Refining a nanobody against a HicA family toxin

The target was a HicA family toxin from a type II toxin-antitoxin system of Myxococcota, possibly a single domain of the protein.

Target sequence: MKASEVVAEILRRGGRKLRQKGSHARYECACGTNKTTVPIHPGELGRGLLGAIEKDLEPCFGKRWLLGK

Starting nanobody (VHH, 126 residues): QVQLQESGGGLVAAGGSLRLSCAASGNTDGIALMGWYRQAPGKERELVASIFPNGKARYADSVKGRFTISRDNAKNTVYLAMASLKPEDTAVYYCAASPNGLGYLYGGPAKYYDYWGQGTQVTVSS

Predicted starting complex, target first:
């Protein structure tokens, strides 16, 4: 899964970008209380990183919202 | 596919209380927003309350201070505690669920919810 696909899913669910500092973009979920950082790189993101992003926004987007597909 | 099943509706005197429950079953992964809508005869379906898994909630102005939404994520169940009921609260109450938070952001249009229950009747006698 690429960074662009992760970002698209966050946005589709009502999240938004807060800022970008270098290659790292900060996103928040639709509820406004949960946040995560997405590394913006052309390659695929590692499974452990995808799991961390999923866990960060799970309180807003529900269990397995990213990797349960 | 997600199925939603409401319970707890009925007839109650004005000033009384009811507690609605809605259990989600099937593939509940990625359900973000759950909520309650109601539809009175001759009216459009309107938002009552919505809630995220973290407990953050939103209420229609007409029910603030009287209704409380809560959620049990382990059971995939949402509740609506209704107190100080008025005849104007008479309606069919529908449970709704969505994989996105758009219904919270945009004030509750029903089009932002993907899954709906069959409804439970609440009747408040004066």
């Amino acid at each position: 899964m690429k960074a662009s696909e992760v970002v698209a899913e966050i946005l589709r669910r009502g999240g938004r970008k807060l800022r970008q500092k270098g290659s790292h973009a900060r996103y928040e979920c639709a509820c406004g209380t949960n946040k995560t950082t997405v590394p913006i790189h052309p390659g695929e993101l590692g499974r452990g990183l995808l799991g961390a992003i999923e866990k960060d926004l799970e309180p807003c987007f529900g269990k397995r919202w990213l990797l349960g597909k | 596919q997600v199925q939603l099943q409401e319970s707890g509706g009925g007839l109650v005197a004005a000033g009384g209380s009811l507690r609605l429950s809605c259990a989600a079953s099937g593939n509940t992964d990625g359900i973000a927003l759950m909520g309650w809508y109601r539809q009175a005869p001759g009216k459009e379906r309107e938002l009552v309350a919505s809630i995220f898994p973290n407990g953050k909630a939103r209420y229609a102005d007409s029910v603030k201070g009287r209704f409380t939404i809560s959620r049990d994520n382990a059971k995939n169940t949402v509740y609506l505690a209704m107190a100080s009921l008025k005849p104007e609260d008479t309606a069919v109450y529908y449970c709704a669920a969505s994989p996105n938070g758009l219904g919270y952001l945009y004030g509750g249009p029903a089009k932002y919810y993907d899954y709906w229950g069959q409804g439970t009747q609440v009747t408040v006698s004066s």

The site on the target combined helical residues, including Arg13, Pro59, Cys60 and Phe61, with loop residues such as Gly14, Ala30, Cys31, Asn34 and Lys63. Numbering runs sequentially along each chain, without an antibody scheme. All structures and binding effects here were computed, and none were measured. At each step, a script swapped residues in the incumbent, the best nanobody so far.

The opening step was A32Y+P99W. Binder Ala32 in CDR1 rested against target Phe61, and the backbone of Pro99 in CDR3 hydrogen-bonded to target Arg13. Against the incumbent, predicted binding was far weaker. The variant could not be placed reliably, perhaps because one or both large rings crowded the interface.

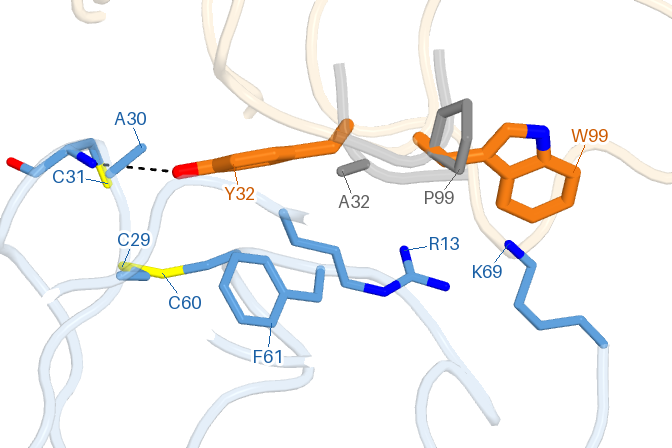
A32Y+P99W near target Arg13 and Phe61, with old side chains gray, new ones orange and target residues blue. The close-ups each come from a single predicted structure, whose polar contacts are dashed; the discussion ignores those that don't recur across predictions.

Next came G30V+F52D. The backbone of binder Gly30 in CDR1 hydrogen-bonded to target Arg13 and the Lys63 backbone, while Phe52 in CDR2 lay against target Ala30, Cys31 and Cys60. The model indicated severely impaired binding and left the arrangement uncertain. Valine restricts the backbone, and aspartate puts a charge on a largely nonpolar patch, so either could have been responsible.

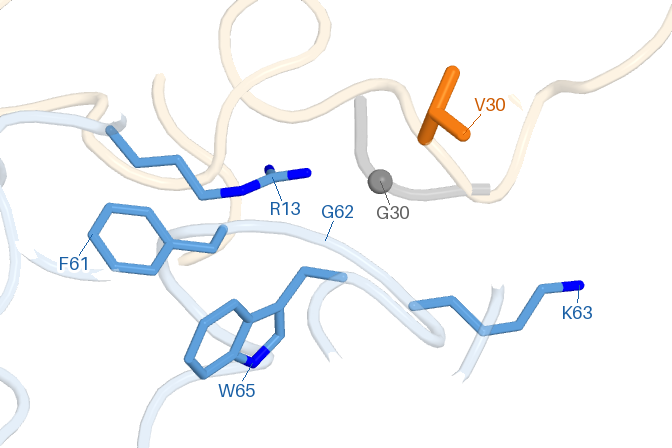
G30V, laid onto the earlier design's pose, near target Arg13 and Lys63.

A32P+N54L changed the alanine beside target Phe61 and binder Asn54 in CDR2. That asparagine hydrogen-bonded to target Thr33 and Asn34, and met Pro59 through both packing and a backbone hydrogen bond. With these swaps, predicted affinity fell steeply. No dependable complex emerged. Leucine lacks asparagine's hydrogen-bonding amide, and proline may have distorted CDR1.

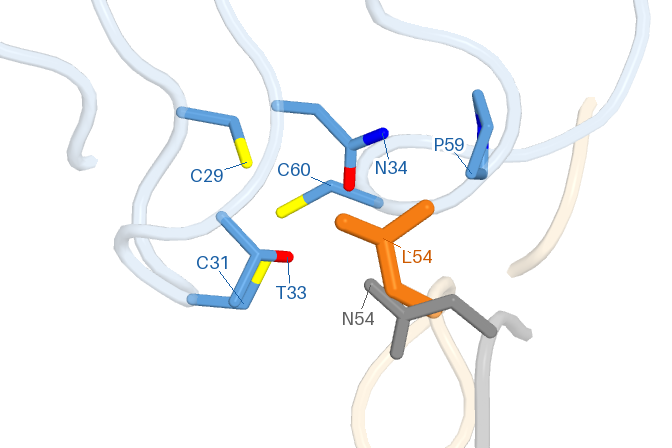
N54L, laid onto the earlier design's pose, near target Thr33, Asn34 and Pro59.

N54R+P99L replaced the same asparagine and the proline whose backbone bonded to target Arg13. The computed verdict was strongly unfavorable, with no clear binding geometry. Arginine can donate hydrogen bonds but may be too long for a spot that suited asparagine. Leucine's share of the loss was unknown.

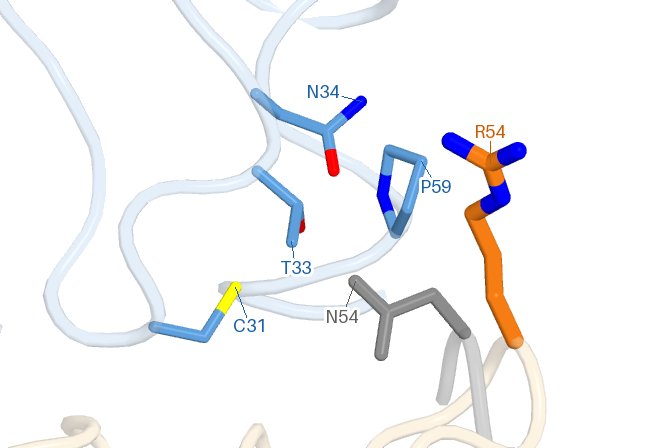
N54R near target Thr33, Asn34 and Pro59.

G30Q altered only the CDR1 glycine that bonded to target Arg13 and Lys63. Predicted binding was weaker than the incumbent's, and the placement was uncertain. This loss belonged to a single swap. Glycine takes little room and adopts backbone angles that other residues resist, and either property may have helped the loop reach its partners.

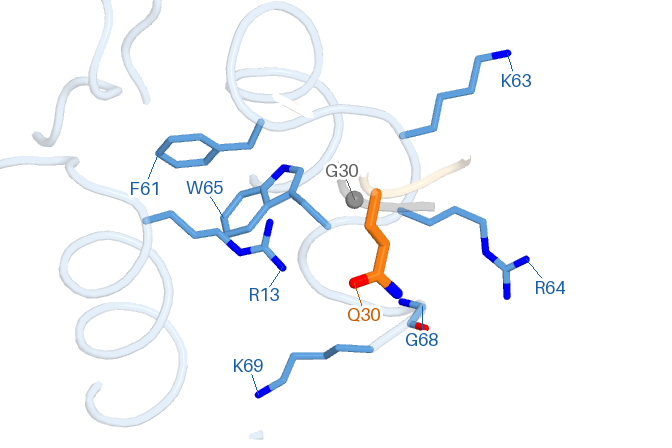
G30Q near target Arg13, Lys63 and Arg64.

A32N+G101N changed the alanine against target Phe61 and binder Gly101 in CDR3, which shared a backbone-to-backbone hydrogen bond with target Arg13. Modelled binding was badly impaired, and the complex was poorly defined. Both swaps added polar bulk where small residues had probably allowed a close approach.

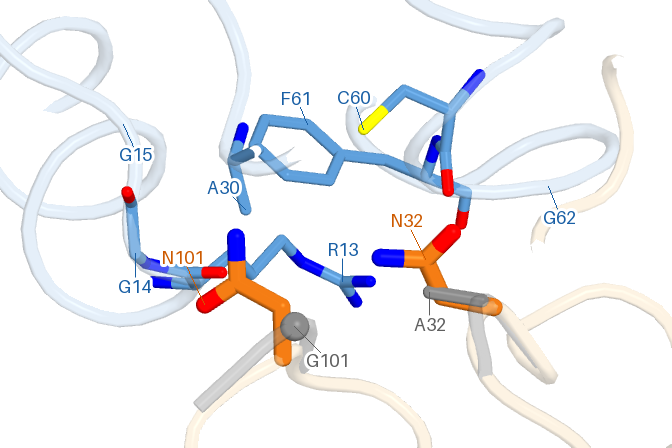
A32N+G101N, laid onto the earlier design's pose, near target Arg13 and Phe61.

F52L+G101L put leucine in place of the ring covering target Ala30, Cys31 and Cys60 and the glycine bonded to target Arg13. Expected affinity dropped sharply, leaving no trustworthy structure. Nonpolar character alone was apparently insufficient: leucine lacks phenylalanine's flat face and needs much more room than glycine.

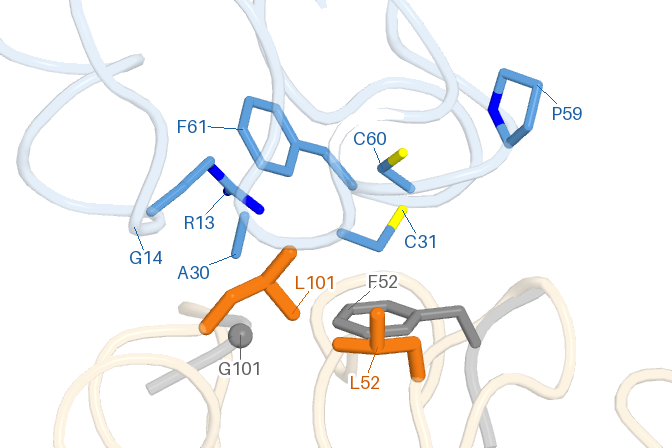
F52L+G101L near target Arg13, Ala30, Cys31 and Cys60.

G101Y+L105D paired another swap of that glycine with one at binder Leu105 in CDR3, which touched target Gly14 and Ala30. The prediction was heavily unfavorable, and the binding mode was unresolved. Tyrosine may have been too bulky, or aspartate too polar for those small nonpolar partners.

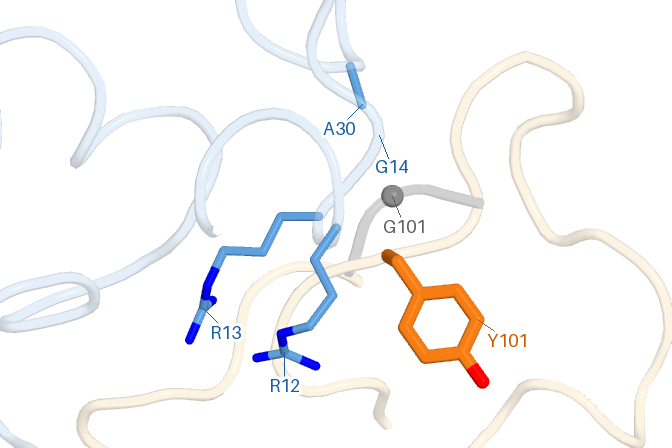
G101Y, laid onto the earlier design's pose, near target Arg13, Gly14 and Ala30.

F52E+N54L changed CDR2 at both the ring against the target cysteines and the amide bonded to target Thr33 and Asn34. Relative to the incumbent, computed binding was much weaker, without a credible fit. The pair put charge where packing had been and hydrocarbon where hydrogen bonds had been, plausibly mismatching both surfaces.

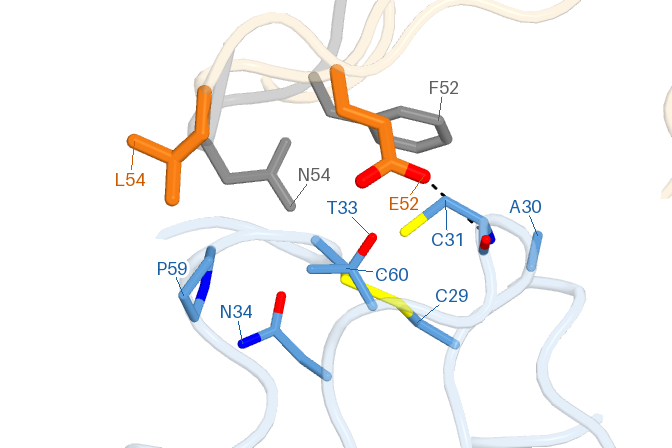
F52E+N54L near target Cys31, Thr33, Asn34 and Cys60.

P99D replaced just the CDR3 proline whose backbone bonded to target Arg13. The model reported improved binding, and this variant became the incumbent. Binder Asp99 kept the backbone bond and added a salt bridge to target Arg12. Its negative charge probably suited this basic edge of the site, though releasing proline's constraint on the loop may also have helped.

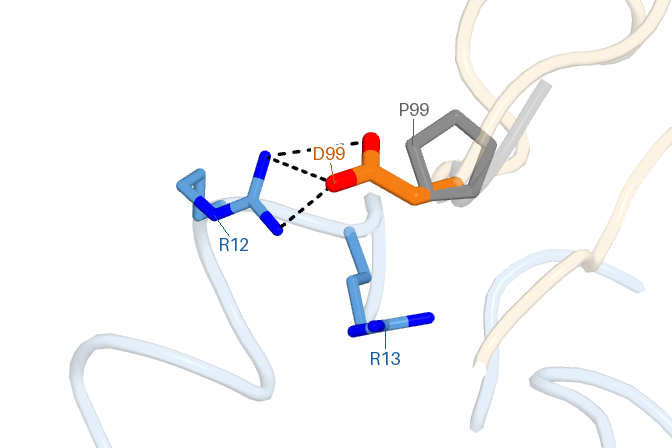
P99D near target Arg12 and Arg13.

A32L+K56R changed the alanine against target Phe61 and binder Lys56 in CDR2, which touched target Cys31 and hydrogen-bonded to its backbone. Predicted affinity fell a long way, and the nanobody's position became uncertain. Arginine preserved the charge, making the enlarged residue 32 a natural suspect, but the pair could not establish that.

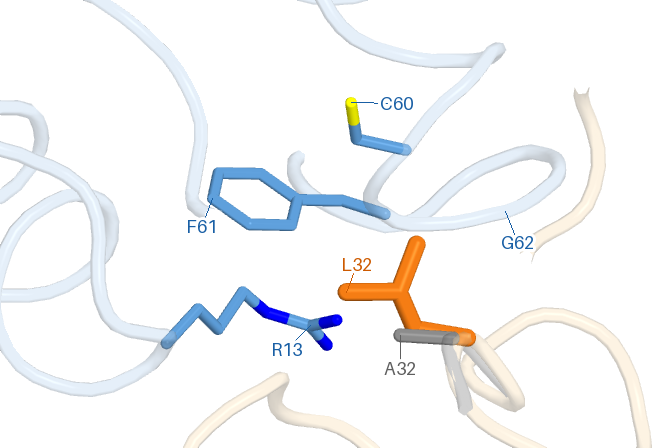
A32L, laid onto the earlier design's pose, near target Cys60 and Phe61.

N100T+P109G lay entirely in CDR3, where binder Asn100 leaned on target Arg13 and Pro109 had no lasting contact with the target. The computed call was favorable, and both swaps joined P99D in the incumbent. Thr100 still leaned on Arg13, and Gly109 made no consistent contact. The contacts did not explain the gain, and neither swap could be credited alone.

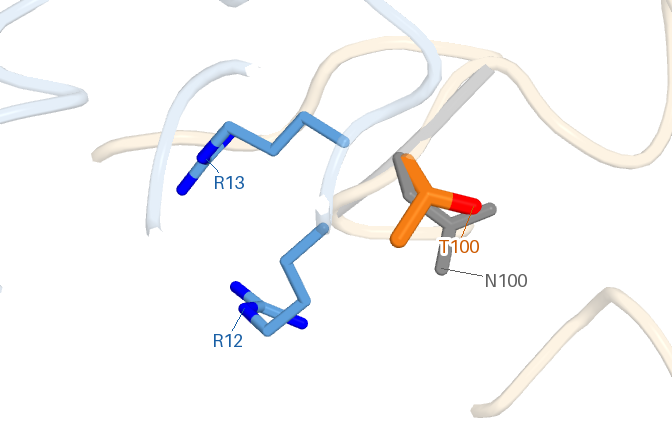
N100T near target Arg12 and Arg13.

A32V+L105Y changed the alanine beside target Phe61 and the CDR3 leucine, which now touched only target Gly14. Predicted binding was far weaker than the incumbent's, with no reliable placement. Both side chains grew, so crowding was a possible cause at either position.

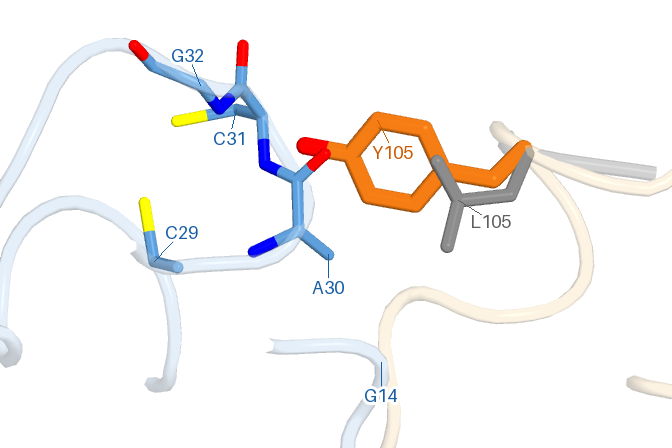
L105Y, laid onto the earlier design's pose, near target Gly14, Ala30 and Cys31.

D99Q+L105V replaced that leucine and binder Asp99. In the incumbent, the aspartate kept its backbone bond to target Arg13 but formed its salt bridge with target Lys69. Modelled binding improved, and both swaps were carried forward. Gln99 retained the backbone bond without a salt bridge, and Val105 rested on target Ala30 instead of Gly14. A charge at 99 was therefore dispensable in this combination. The shorter valine may have fitted better, although its effect was not isolated.

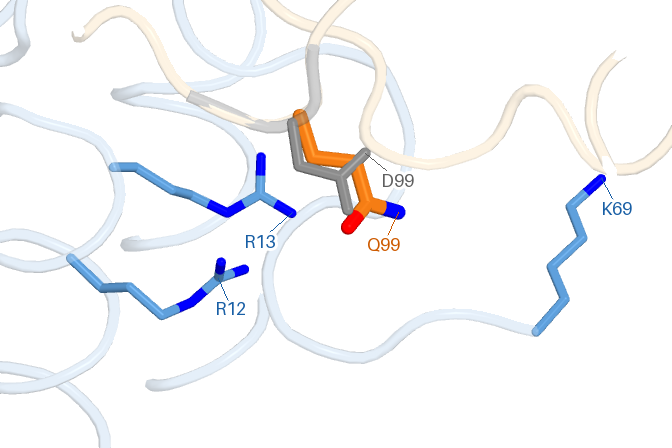
D99Q near target Arg12, Arg13 and Lys69.

G30D+F52G changed the glycine bonded to target Arg13 and Lys63 and the ring over target Ala30, Cys31 and Cys60. Expected affinity plunged, and no convincing complex formed in the model. Nearby positive charges did not rescue the variant, which probably lost backbone freedom in CDR1, packing in CDR2, or both.

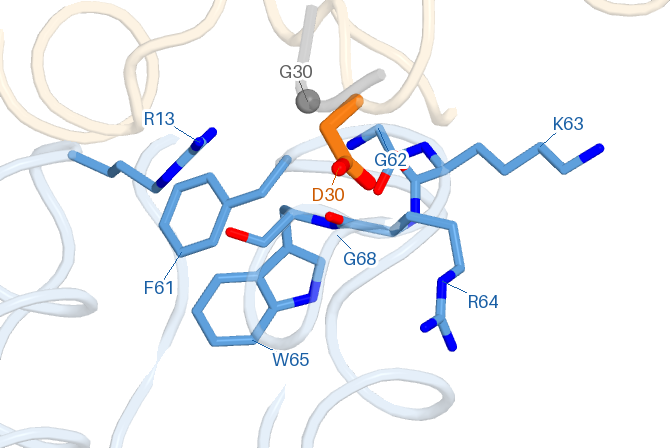
G30D, laid onto the earlier design's pose, near target Arg13, Lys63 and Arg64.

G30I+F52W placed larger nonpolar residues at those same contact points. The prediction was strongly unfavorable, and the fit remained uncertain. Tryptophan preserved an aromatic face but may have been oversized. Because losing Gly30 had already hurt on its own, this step said little about tryptophan itself.

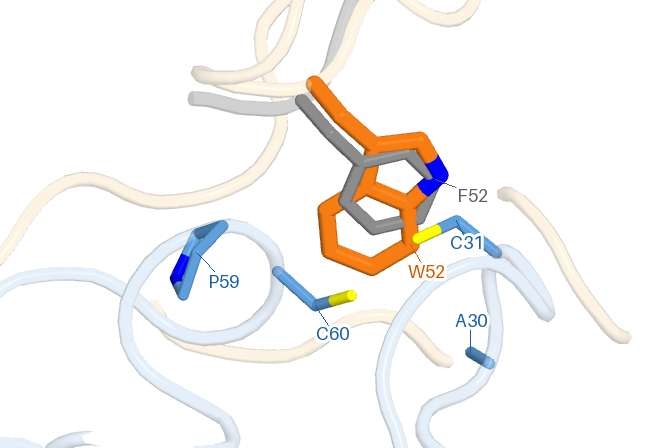
F52W near target Ala30, Cys31, Pro59 and Cys60.

I31L+T100L changed binder Ile31 in CDR1, which only grazed target Phe61 and Gly62, and Thr100, which leaned on target Arg13. Against the incumbent, computed binding was much weaker. Leu31 grazed the same residues, while Leu100 touched target Arg12 as well as Arg13. The contacts did not account for the loss, though a larger nonpolar group may have suited those charged neighbors poorly.

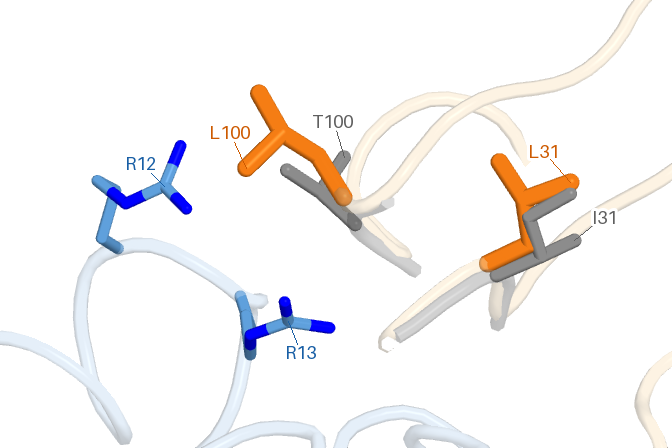
I31L+T100L, with target Arg12 and Arg13 drawn.

F52V+G101E replaced the ring on target Ala30, Cys31 and Cys60 and the glycine bonded to target Arg13. The model indicated greatly impaired binding. Binder Val52 lost steady contact. Glu101 kept the backbone bond, hydrogen-bonded to the target's Ala30 backbone, and pressed against target Ala30, Cys31, Cys60 and Phe61.

Elsewhere, binder Gln99 gained a hydrogen bond to target Arg12 and binder Leu102 reached target Gly14. Binder Asn54 lost its bond to target Asn34, and binder Lys56 stopped packing against target Cys31. Glutamate had apparently occupied the ring's patch, where the cost of burying a charge and loosening CDR2 may have outweighed the new contacts.

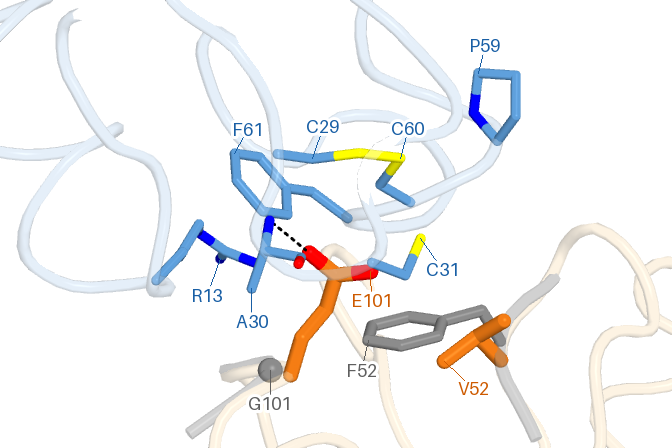
F52V+G101E near target Arg13, Ala30, Cys31, Cys60 and Phe61.

D29W+A32L changed CDR1, where binder Asp29 lay against target Arg64 and Ala32 against target Phe61. Predicted affinity dropped steeply, and the geometry was unresolved. Tryptophan removed a negative charge beside an arginine, but every variant with a larger residue 32 had fared badly, so the cause remained ambiguous.

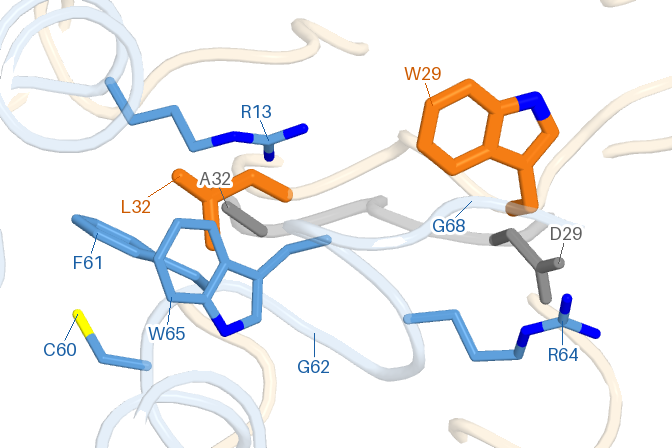
D29W+A32L near target Phe61 and Arg64.

The best design overall carried P99Q+N100T+L105V+P109G relative to the start, all in CDR3. It was predicted to bind far better than the starting nanobody, with a confidently modelled interface.

Final sequence: QVQLQESGGGLVAAGGSLRLSCAASGNTDGIALMGWYRQAPGKERELVASIFPNGKARYADSVKGRFTISRDNAKNTVYLAMASLKPEDTAVYYCAASQTGLGYVYGGGAKYYDYWGQGTQVTVSS

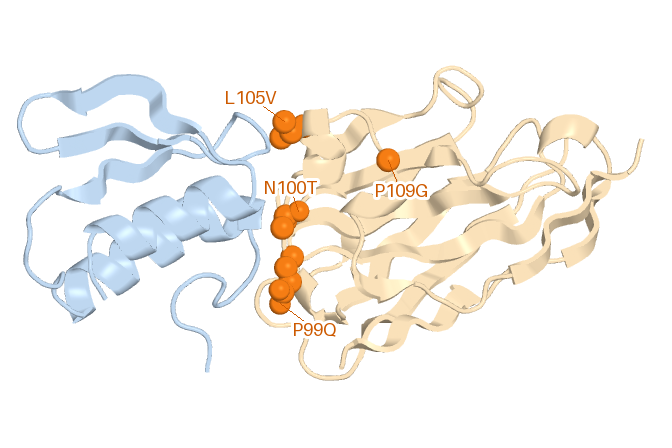
The whole final complex, with the target pale blue, the binder pale orange and the side chains that differ from the start as orange spheres.

The predictions favored a binder whose backbone could approach the target closely, with Gly30 bonding to target Arg13 and Lys63, Gly101 bonding to target Arg13, and a small Ala32 against target Phe61. In CDR2 they favored the flat, nonpolar Phe52 over target Ala30, Cys31 and Cys60, and the short amide of Asn54 beside target Asn34 and Pro59. Binder Pro53 on target Pro59 and Cys60, Lys56 on target Cys31, and Asp29 on target Arg64 completed this core.

The predicted gains came from CDR3, which accepted a polar residue at 99 that preserved the backbone bond to target Arg13, a compact threonine at 100, and valine at 105 against target Ala30, with glycine at 109 outside the interface. The predictions argued against adding bulk at binder positions 30, 32 and 101, replacing Phe52 or Asn54, and bringing charge onto the target's cysteine patch. Among these warnings, only the one for Gly30 was backed by an isolated swap, and the rest came from pairs.